The target is PraB, the protein activator of alkane oxidation from Dyella.

Target sequence: MSLTLTKALVFGSMLAAGALSASSAFAYHANPVNTTFTATGPTSMTALGVPIPCTSTFVLVTDGSGNVRVTAASFSGSRVCSDLKAMNLPWTVSISSLTIATIQGVSVTTPFGMRCAGNVGATVDNSKSEITLNGSLGTCTVNGTLSVTPTFSISN

Starting binder sequence: MKIKKSKKDKEIKKVEKELKKKGTATLYFEVGGKTLKYEISRKPFKKKKYKFAVKNDNGKTYFKSAENAYNFVKYLAEIQKDKLEEEDDQ

Predicted complex (target, then binder):
């Protein structure tokens, strides 16, 4: 009477074998996994062509698969920098090569409610454990170089 | 402090009047021998979004109120003033 269930298990095996295609062979990930990193360095955010140079500090977290998210951001170095607020955290990171990533859904607000928001391009230098930001945040721009501790790298 | 608030309130009211009358208001700031120009404008058809634009030669951004737009222009002009004064100290 219990042999009917055995047929379903055999059928399930055959489907699983056919479903494992190699279409995901180019996944990039960060190392080490399950790790919290601090990325700190000089940055400048430009609002309407007016640069706001700051020391930026970001907290990055990797999961067990080496996926990255930014969980915290703070800005220092002047009173103007202390007035900036990171919003929409956490920010997810899409890694497209050994050196190129995109930080998605970034949002920073200034006093009086200007929003700089968008996806930010990042270049990773594995040999230096550095991340270089350069890109647009809606109507703003951002650039800067961050040193990442502990040592951070991308691989495939 | 009362005198500072009264001057600021008069400037904001002037901007609001010009926005109502013309749809735009232009602000000029003299900093280090340069004239900084900002334009505030009202977007009549943006009900669910920020209704006021601030524009200069480098771009445009949006605010919920004329007061926020004005205060942001002053905020940027102050940053630009401080930067130019630092350059003169060298």
């Amino acid at each position: 009477m219990s042999l009917t269930l055995t047929k379903a298990l055999v059928f399930g095996s055959m489907l699983a074998a056919g479903a494992l295609s190699a279409s995901s062979a180019f996944a990039y990930h960060a190392n080490p996994v399950n790790t919290t990193f601090t990325a700190t360095g000089p940055t400048s955010m430009t609002a309407l062509g007016v640069p706001i140079p700051c020391t930026s500090t970001f907290v990055l977290v990797t999961d067990g698969s080496g996926n990255v998210r930014v969980t915290a951001a703070s800005f220092s170095g002047s009173r103007v920098c202390s007035d900036l607020k990171a919003m929409n955290l956490p920010w997810t990171v899409s890694i497209s090569s050994l050196t190129i990533a995109t930080i998605q859904g970034v949002s920073v607000t200034t006093p009086f409610g200007m929003r700089c928001a968008g996806n930010v391009g990042a270049t990773v230098d594995n040999s230096k454990s550095e991340i270089t930001l350069n890109g647009s945040l809606g109507t703003c721009t951002v650039n800067g170089t961050l040193s990442v501790t502990p040592t951070f790298s991308i691989s495939n | 402090m009362k005198i500072k608030k009264s001057k600021k309130d008069k400037e904001i009211k002037k901007v609001e009047k010009e926005l109502k009358k013309k749809g735009t208001a232009t602000l000029y700031f003299e900093v280090g021998g340069k004239t900084l120009k900002y334009e505030i404008s009202r977007k009549p058809f943006k009900k669910k979004k920020y209704k006021f634009a601030v524009k200069n030669d480098n771009g445009k951004t949006y605010f919920k109120s004329a007061e926020n737009a004005y205060n942001f222009v002053k905020y940027l002009a102050e940053i630009q003033k401080d930067k130019l004064e630092e350059e003169d100290d060298q």

All structures and outcomes described here are computed predictions, and none rests on a measurement of binding.

## Trial 1: K5E/N68Y

K5E/N68Y ranks far worse than the starting design. Binder residue K5 lies in a loop with no steady target contact, while N68, in the second helix, rests against the target's F112. The mutations reverse a charge and replace a small amide with a large ring. The variant cannot be placed reliably on the target, so neither can be singled out, and the starting sequence remains the working design.

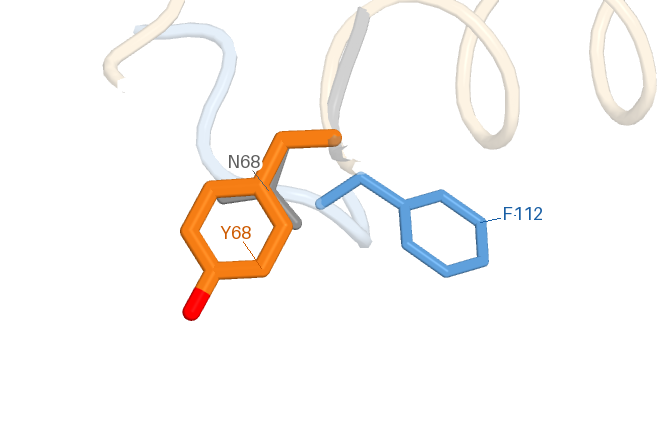
N68Y beside target F112, with the variant laid onto the earlier pose; the old side chain is gray, the new one orange and the target's residues blue. The close-ups each come from a single predicted structure, whose polar contacts are dashed; some don't hold up in repeat predictions, and the text doesn't count them.

## Trial 2: K8Y/K34Q

K8Y/K34Q leaves the prediction essentially unchanged. Position 8 lies in the binder's first helix and position 34 in its second strand, and neither makes steady contact with the target before or after mutation. That probably explains why both lysines can be replaced with so little effect. The pair is not retained.

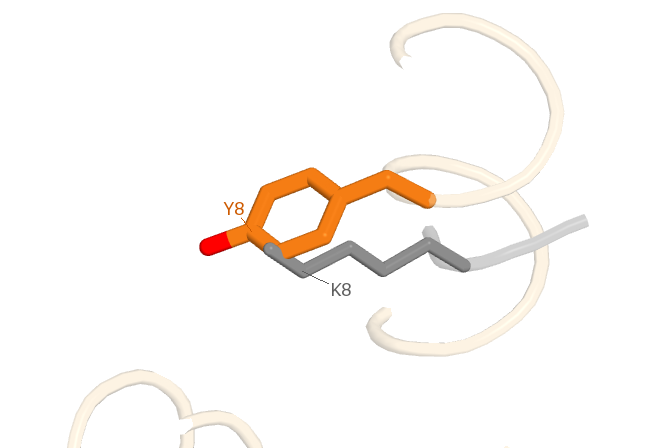
K8Y, with no target residue close enough to be drawn.

## Trial 3: L19A/N68Y

L19A/N68Y comes out ahead in the prediction and becomes the working design. Position 19, in the first helix, has no steady target contact with either side chain. Y68 keeps the contact with target F112 and extends it to G113, plausibly because a broad ring can cover both a phenyl group and the exposed backbone of a glycine.

The pose also shifts. Binder N56 and N58 leave target L48, with N56 giving up a hydrogen bond to its backbone, and binder F63 now meets that leucine. Binder N58 and N71 gain hydrogen bonds to the backbone of target G49 and P111, respectively. Since N68Y also appears in trial 1, its effect seems to depend on the accompanying mutation, in a way the contacts do not explain.

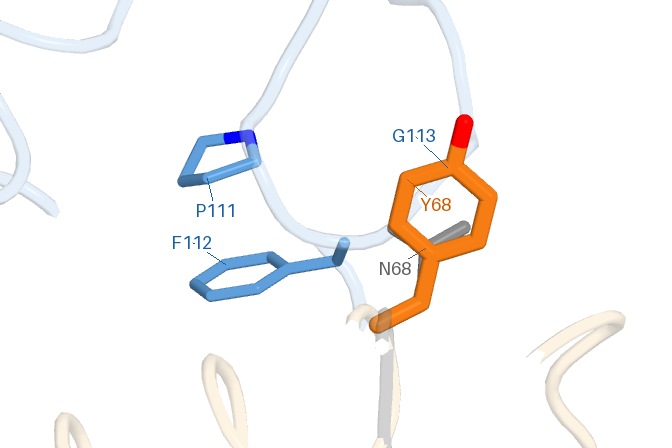
N68Y with target P111, F112 and G113, the old binder laid onto the new pose.

## Trial 4: Y68L/F72L

With Y68L/F72L, the modelled interface deteriorates sharply, and no dependable pose emerges. In the working design, Y68 covers target F112 and G113, while F72, one helical turn along, contacts L48, V50 and F112. Leucine preserves hydrophobic character but is smaller and lacks a flat face. This patch may therefore need aromatic shape as well as a nonpolar surface, although the two substitutions cannot be separated.

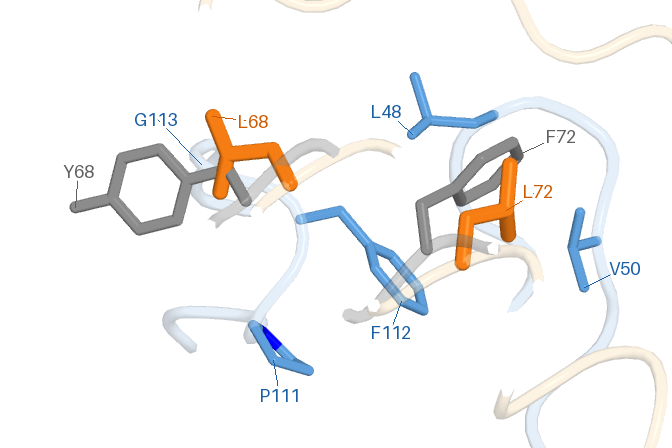
F72L and Y68L with target L48, V50, P111, F112 and G113.

## Trial 5: T61K/Y68Q

T61K/Y68Q is predicted to bind more weakly than the working design. T61, in the binder's fourth strand, sits against target L48, whereas lysine only grazes it. Q68 still reaches F112 and G113, though with a polar amide in place of the ring. Binder K4 also comes close to the like-charged target R79. Poorer nonpolar packing and charge repulsion could both contribute.

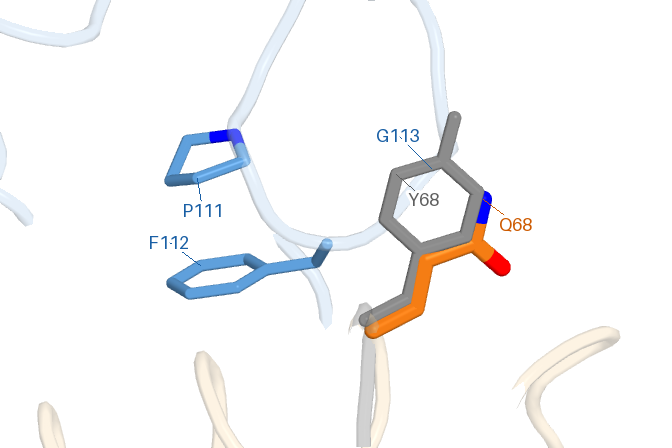
Y68Q with target P111, F112 and G113.

## Trial 6: N58L/Y75R

N58L/Y75R is computed to be strongly unfavorable. The loop residue N58 hydrogen-bonds to the backbone of target G49, which a leucine side chain cannot do. Y75, in the second helix, lies among target V50, I52, V80 and F112 and hydrogen-bonds to the backbone of P51. Arginine brings a positive charge into this nonpolar site, near target R79. Either change could be responsible, and the variant's placement is too uncertain to reveal new contacts.

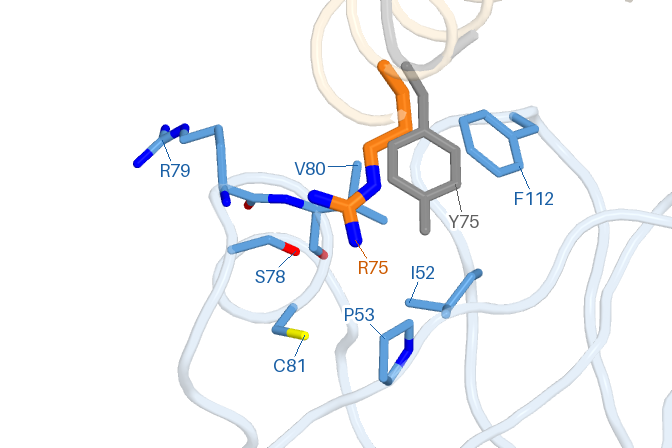
Y75R with target I52, P53, S78, R79, V80, C81 and F112, the variant laid onto the earlier pose.

## Trial 7: N71Q/L76H

N71Q/L76H falls far behind in the prediction, without a well-defined pose. Binder N71 touches target P111 and F112 and hydrogen-bonds to the P111 backbone. Glutamine retains the amide, but its extra methylene may spoil that geometry. L76, in the same helix, only brushes target V50, and histidine puts a more polar group at this hydrophobic edge.

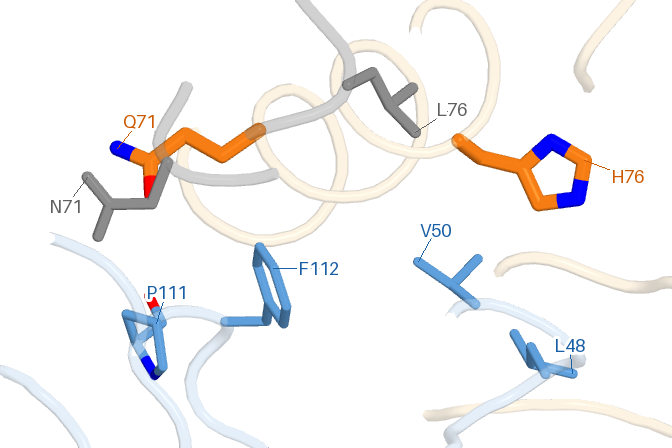
N71Q and L76H with target L48, V50, P111 and F112.

## Trial 8: Y75M/E78K

Y75M/E78K ranks much worse and yields no trustworthy arrangement of the complex. Methionine is compatible with the nonpolar surroundings of Y75, but it has no ring and cannot donate a hydrogen bond to target P51. Binder E78 makes glancing contact with target R79 and V80, so lysine there turns a potentially attractive charge into a repulsive one.

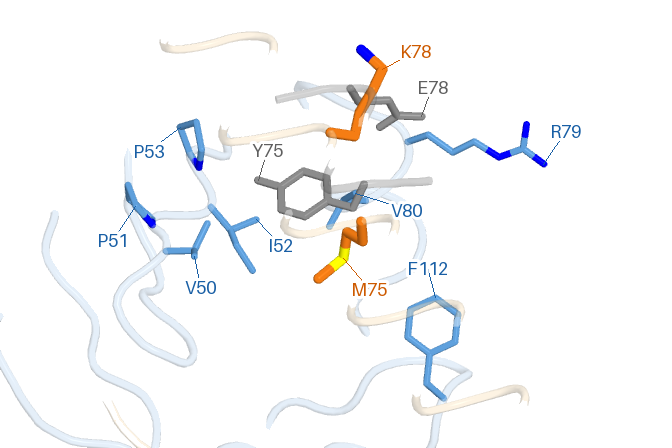
Y75M and E78K with target V50, P51, I52, P53, R79, V80 and F112.

## Trial 9: T61A/Y75H

For T61A/Y75H, the computed effect is again heavily unfavorable. Alanine removes most of the side chain that T61 presents to target L48. Histidine is smaller than Y75, although it remains an aromatic hydrogen-bond donor. With the binder's position unresolved, this trial alone cannot show which change matters.

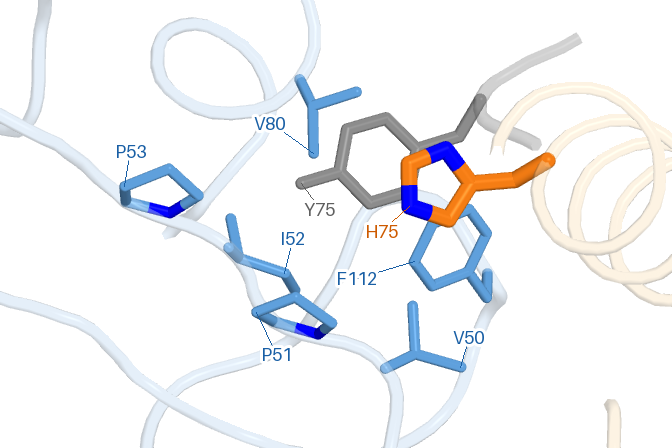
Y75H with target V50, P51, I52, P53, V80 and F112.

## Trial 10: N58Y/Y68N

N58Y/Y68N is predicted to bind much more weakly. Y58 loses the hydrogen bond to target G49 and hardly reaches that residue. The restored N68 contacts F112 and G113 and even forms a hydrogen bond to the G113 backbone, but binder N71 no longer rests against F112. The new bond apparently cannot offset the combined loss of the ring and the loop's polar contact.

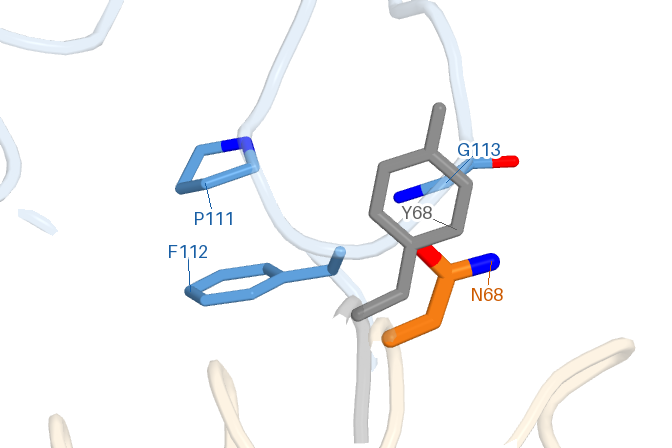
Y68N with target P111, F112 and G113.

## Trial 11: N58D/Y68E

The modelled interface deteriorates severely with N58D/Y68E, and the binder has no reliable placement. Aspartate matches the size of N58 but cannot donate a hydrogen bond, which may matter at the backbone of target G49. Glutamate replaces the Y68 ring with a charge beside F112 and G113, neither of which offers a countercharge.

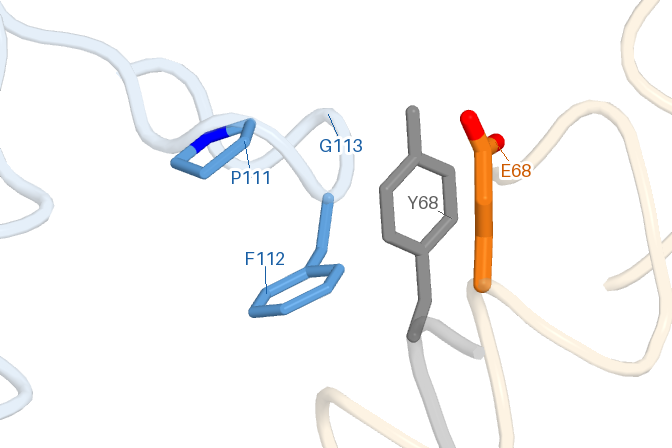
Y68E with target P111, F112 and G113.

## Trial 12: N56T/Y68Q

N56T/Y68Q comes out well behind the working design in the prediction. Q68 again contacts target F112 and G113. Position 56 has no steady target contact with either side chain, yet nearby N58 loses its hydrogen bond to G49. The drop is larger than in trial 5, which shares Y68Q, so threonine may disturb the binder's loop indirectly.

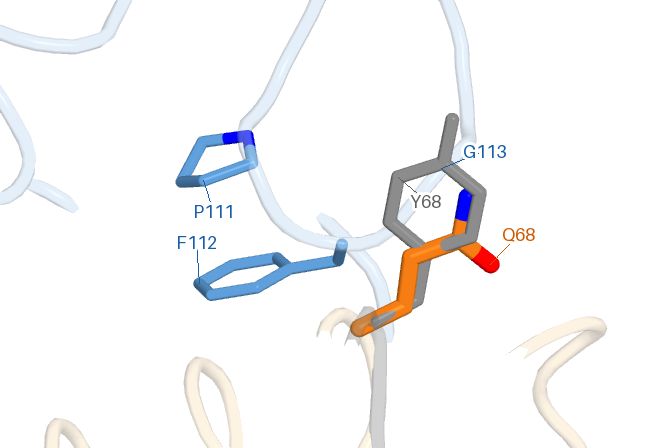
Y68Q with target P111, F112 and G113.

## Trial 13: F63Y/Y75I

F63Y/Y75I ranks far worse, leaving the pose uncertain. F63, in the binder's fourth strand, contacts target L48 and F112, and tyrosine adds a hydroxyl that may find no partner there. Isoleucine at 75, like methionine earlier, is nonpolar but supplies neither a ring nor a side-chain hydrogen bond to target P51.

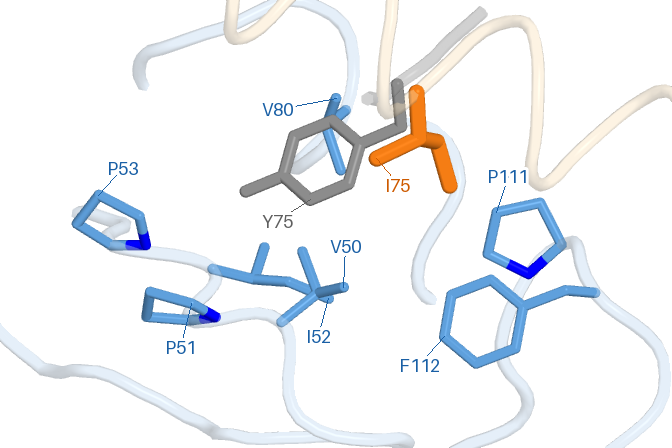
Y75I with target V50, P51, I52, P53, V80, P111 and F112.

## Trial 14: K8Y/Y75H

K8Y/Y75H is predicted to bind more tightly and becomes the working design. Y8 makes no steady target contact. H75 gives up the contact with target V50 but keeps those with I52, V80 and F112, along with the hydrogen bond to the P51 backbone. Binder Y68 now also reaches P111, and binder I79 meets P51, suggesting that the smaller ring lets the helix settle more snugly.

The contrast with trial 9 implicates T61A in that earlier decline. However, Y75H is never tested alone, and a contribution from K8Y remains possible despite the neutral result of trial 2.

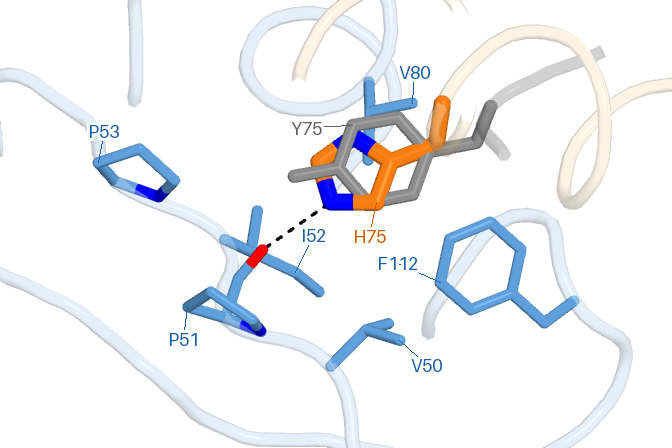
Y75H with target V50, P51, I52, P53, V80 and F112.

## Trial 15: N71D/K74D

N71D/K74D is computed to be highly unfavorable and is not retained. Binder K74 lies near the like-charged target R79, so aspartate might be expected to help there. D71, however, replaces the amide that hydrogen-bonds to the P111 backbone with a charged group beside F112. That cost may outweigh any electrostatic benefit, but the pose is too uncertain to tell.

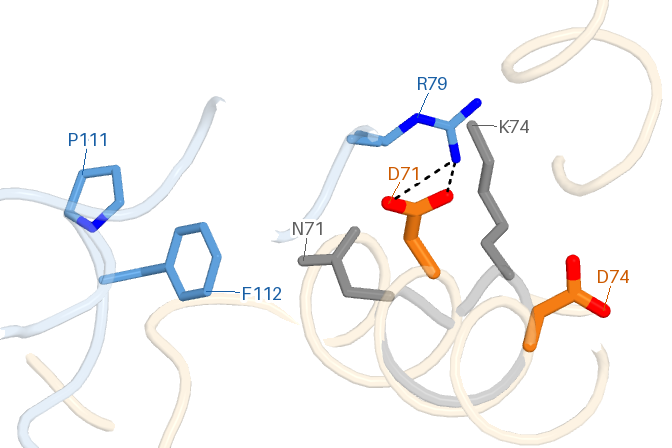
N71D and K74D with target R79, P111 and F112.

## The final design and the target's preferences

The best design is that of trial 14, carrying K8Y/L19A/N68Y/Y75H. It ranks far better than the starting design, and its interface is predicted with confidence.

Final binder sequence: MKIKKSKYDKEIKKVEKEAKKKGTATLYFEVGGKTLKYEISRKPFKKKKYKFAVKNDNGKTYFKSAEYAYNFVKHLAEIQKDKLEEEDDQ

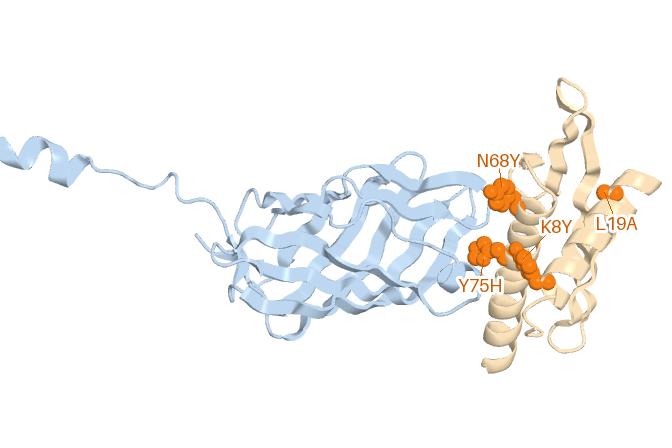
The final complex, with the target pale blue, the binder pale orange and the side chains that differ from the start as orange spheres.

The predictions favor a binder that covers the target's nonpolar L48, V50, I52, V80 and F112 while hydrogen-bonding to the backbone at G49, P51 and P111. The binder's second helix does most of this, with tyrosine at 68 over target P111, F112 and G113, phenylalanine at 72 against L48, V50 and F112, and isoleucine at 79 against P51. Position 75 appears to need a ring that can hydrogen-bond, with histidine in the best design. Binder T61 and F63 add cover over L48, and the short amides of N58 and N71 supply the remaining backbone bonds.

Because every mutation comes paired with another, individual preferences remain inferences. The predictions argue against removing the rings at binder positions 68, 72 and 75, replacing N58, T61 or N71, or putting charges against the nonpolar patch. Added positive charge near target R79 also looks unhelpful, although the best design tolerates K74 there.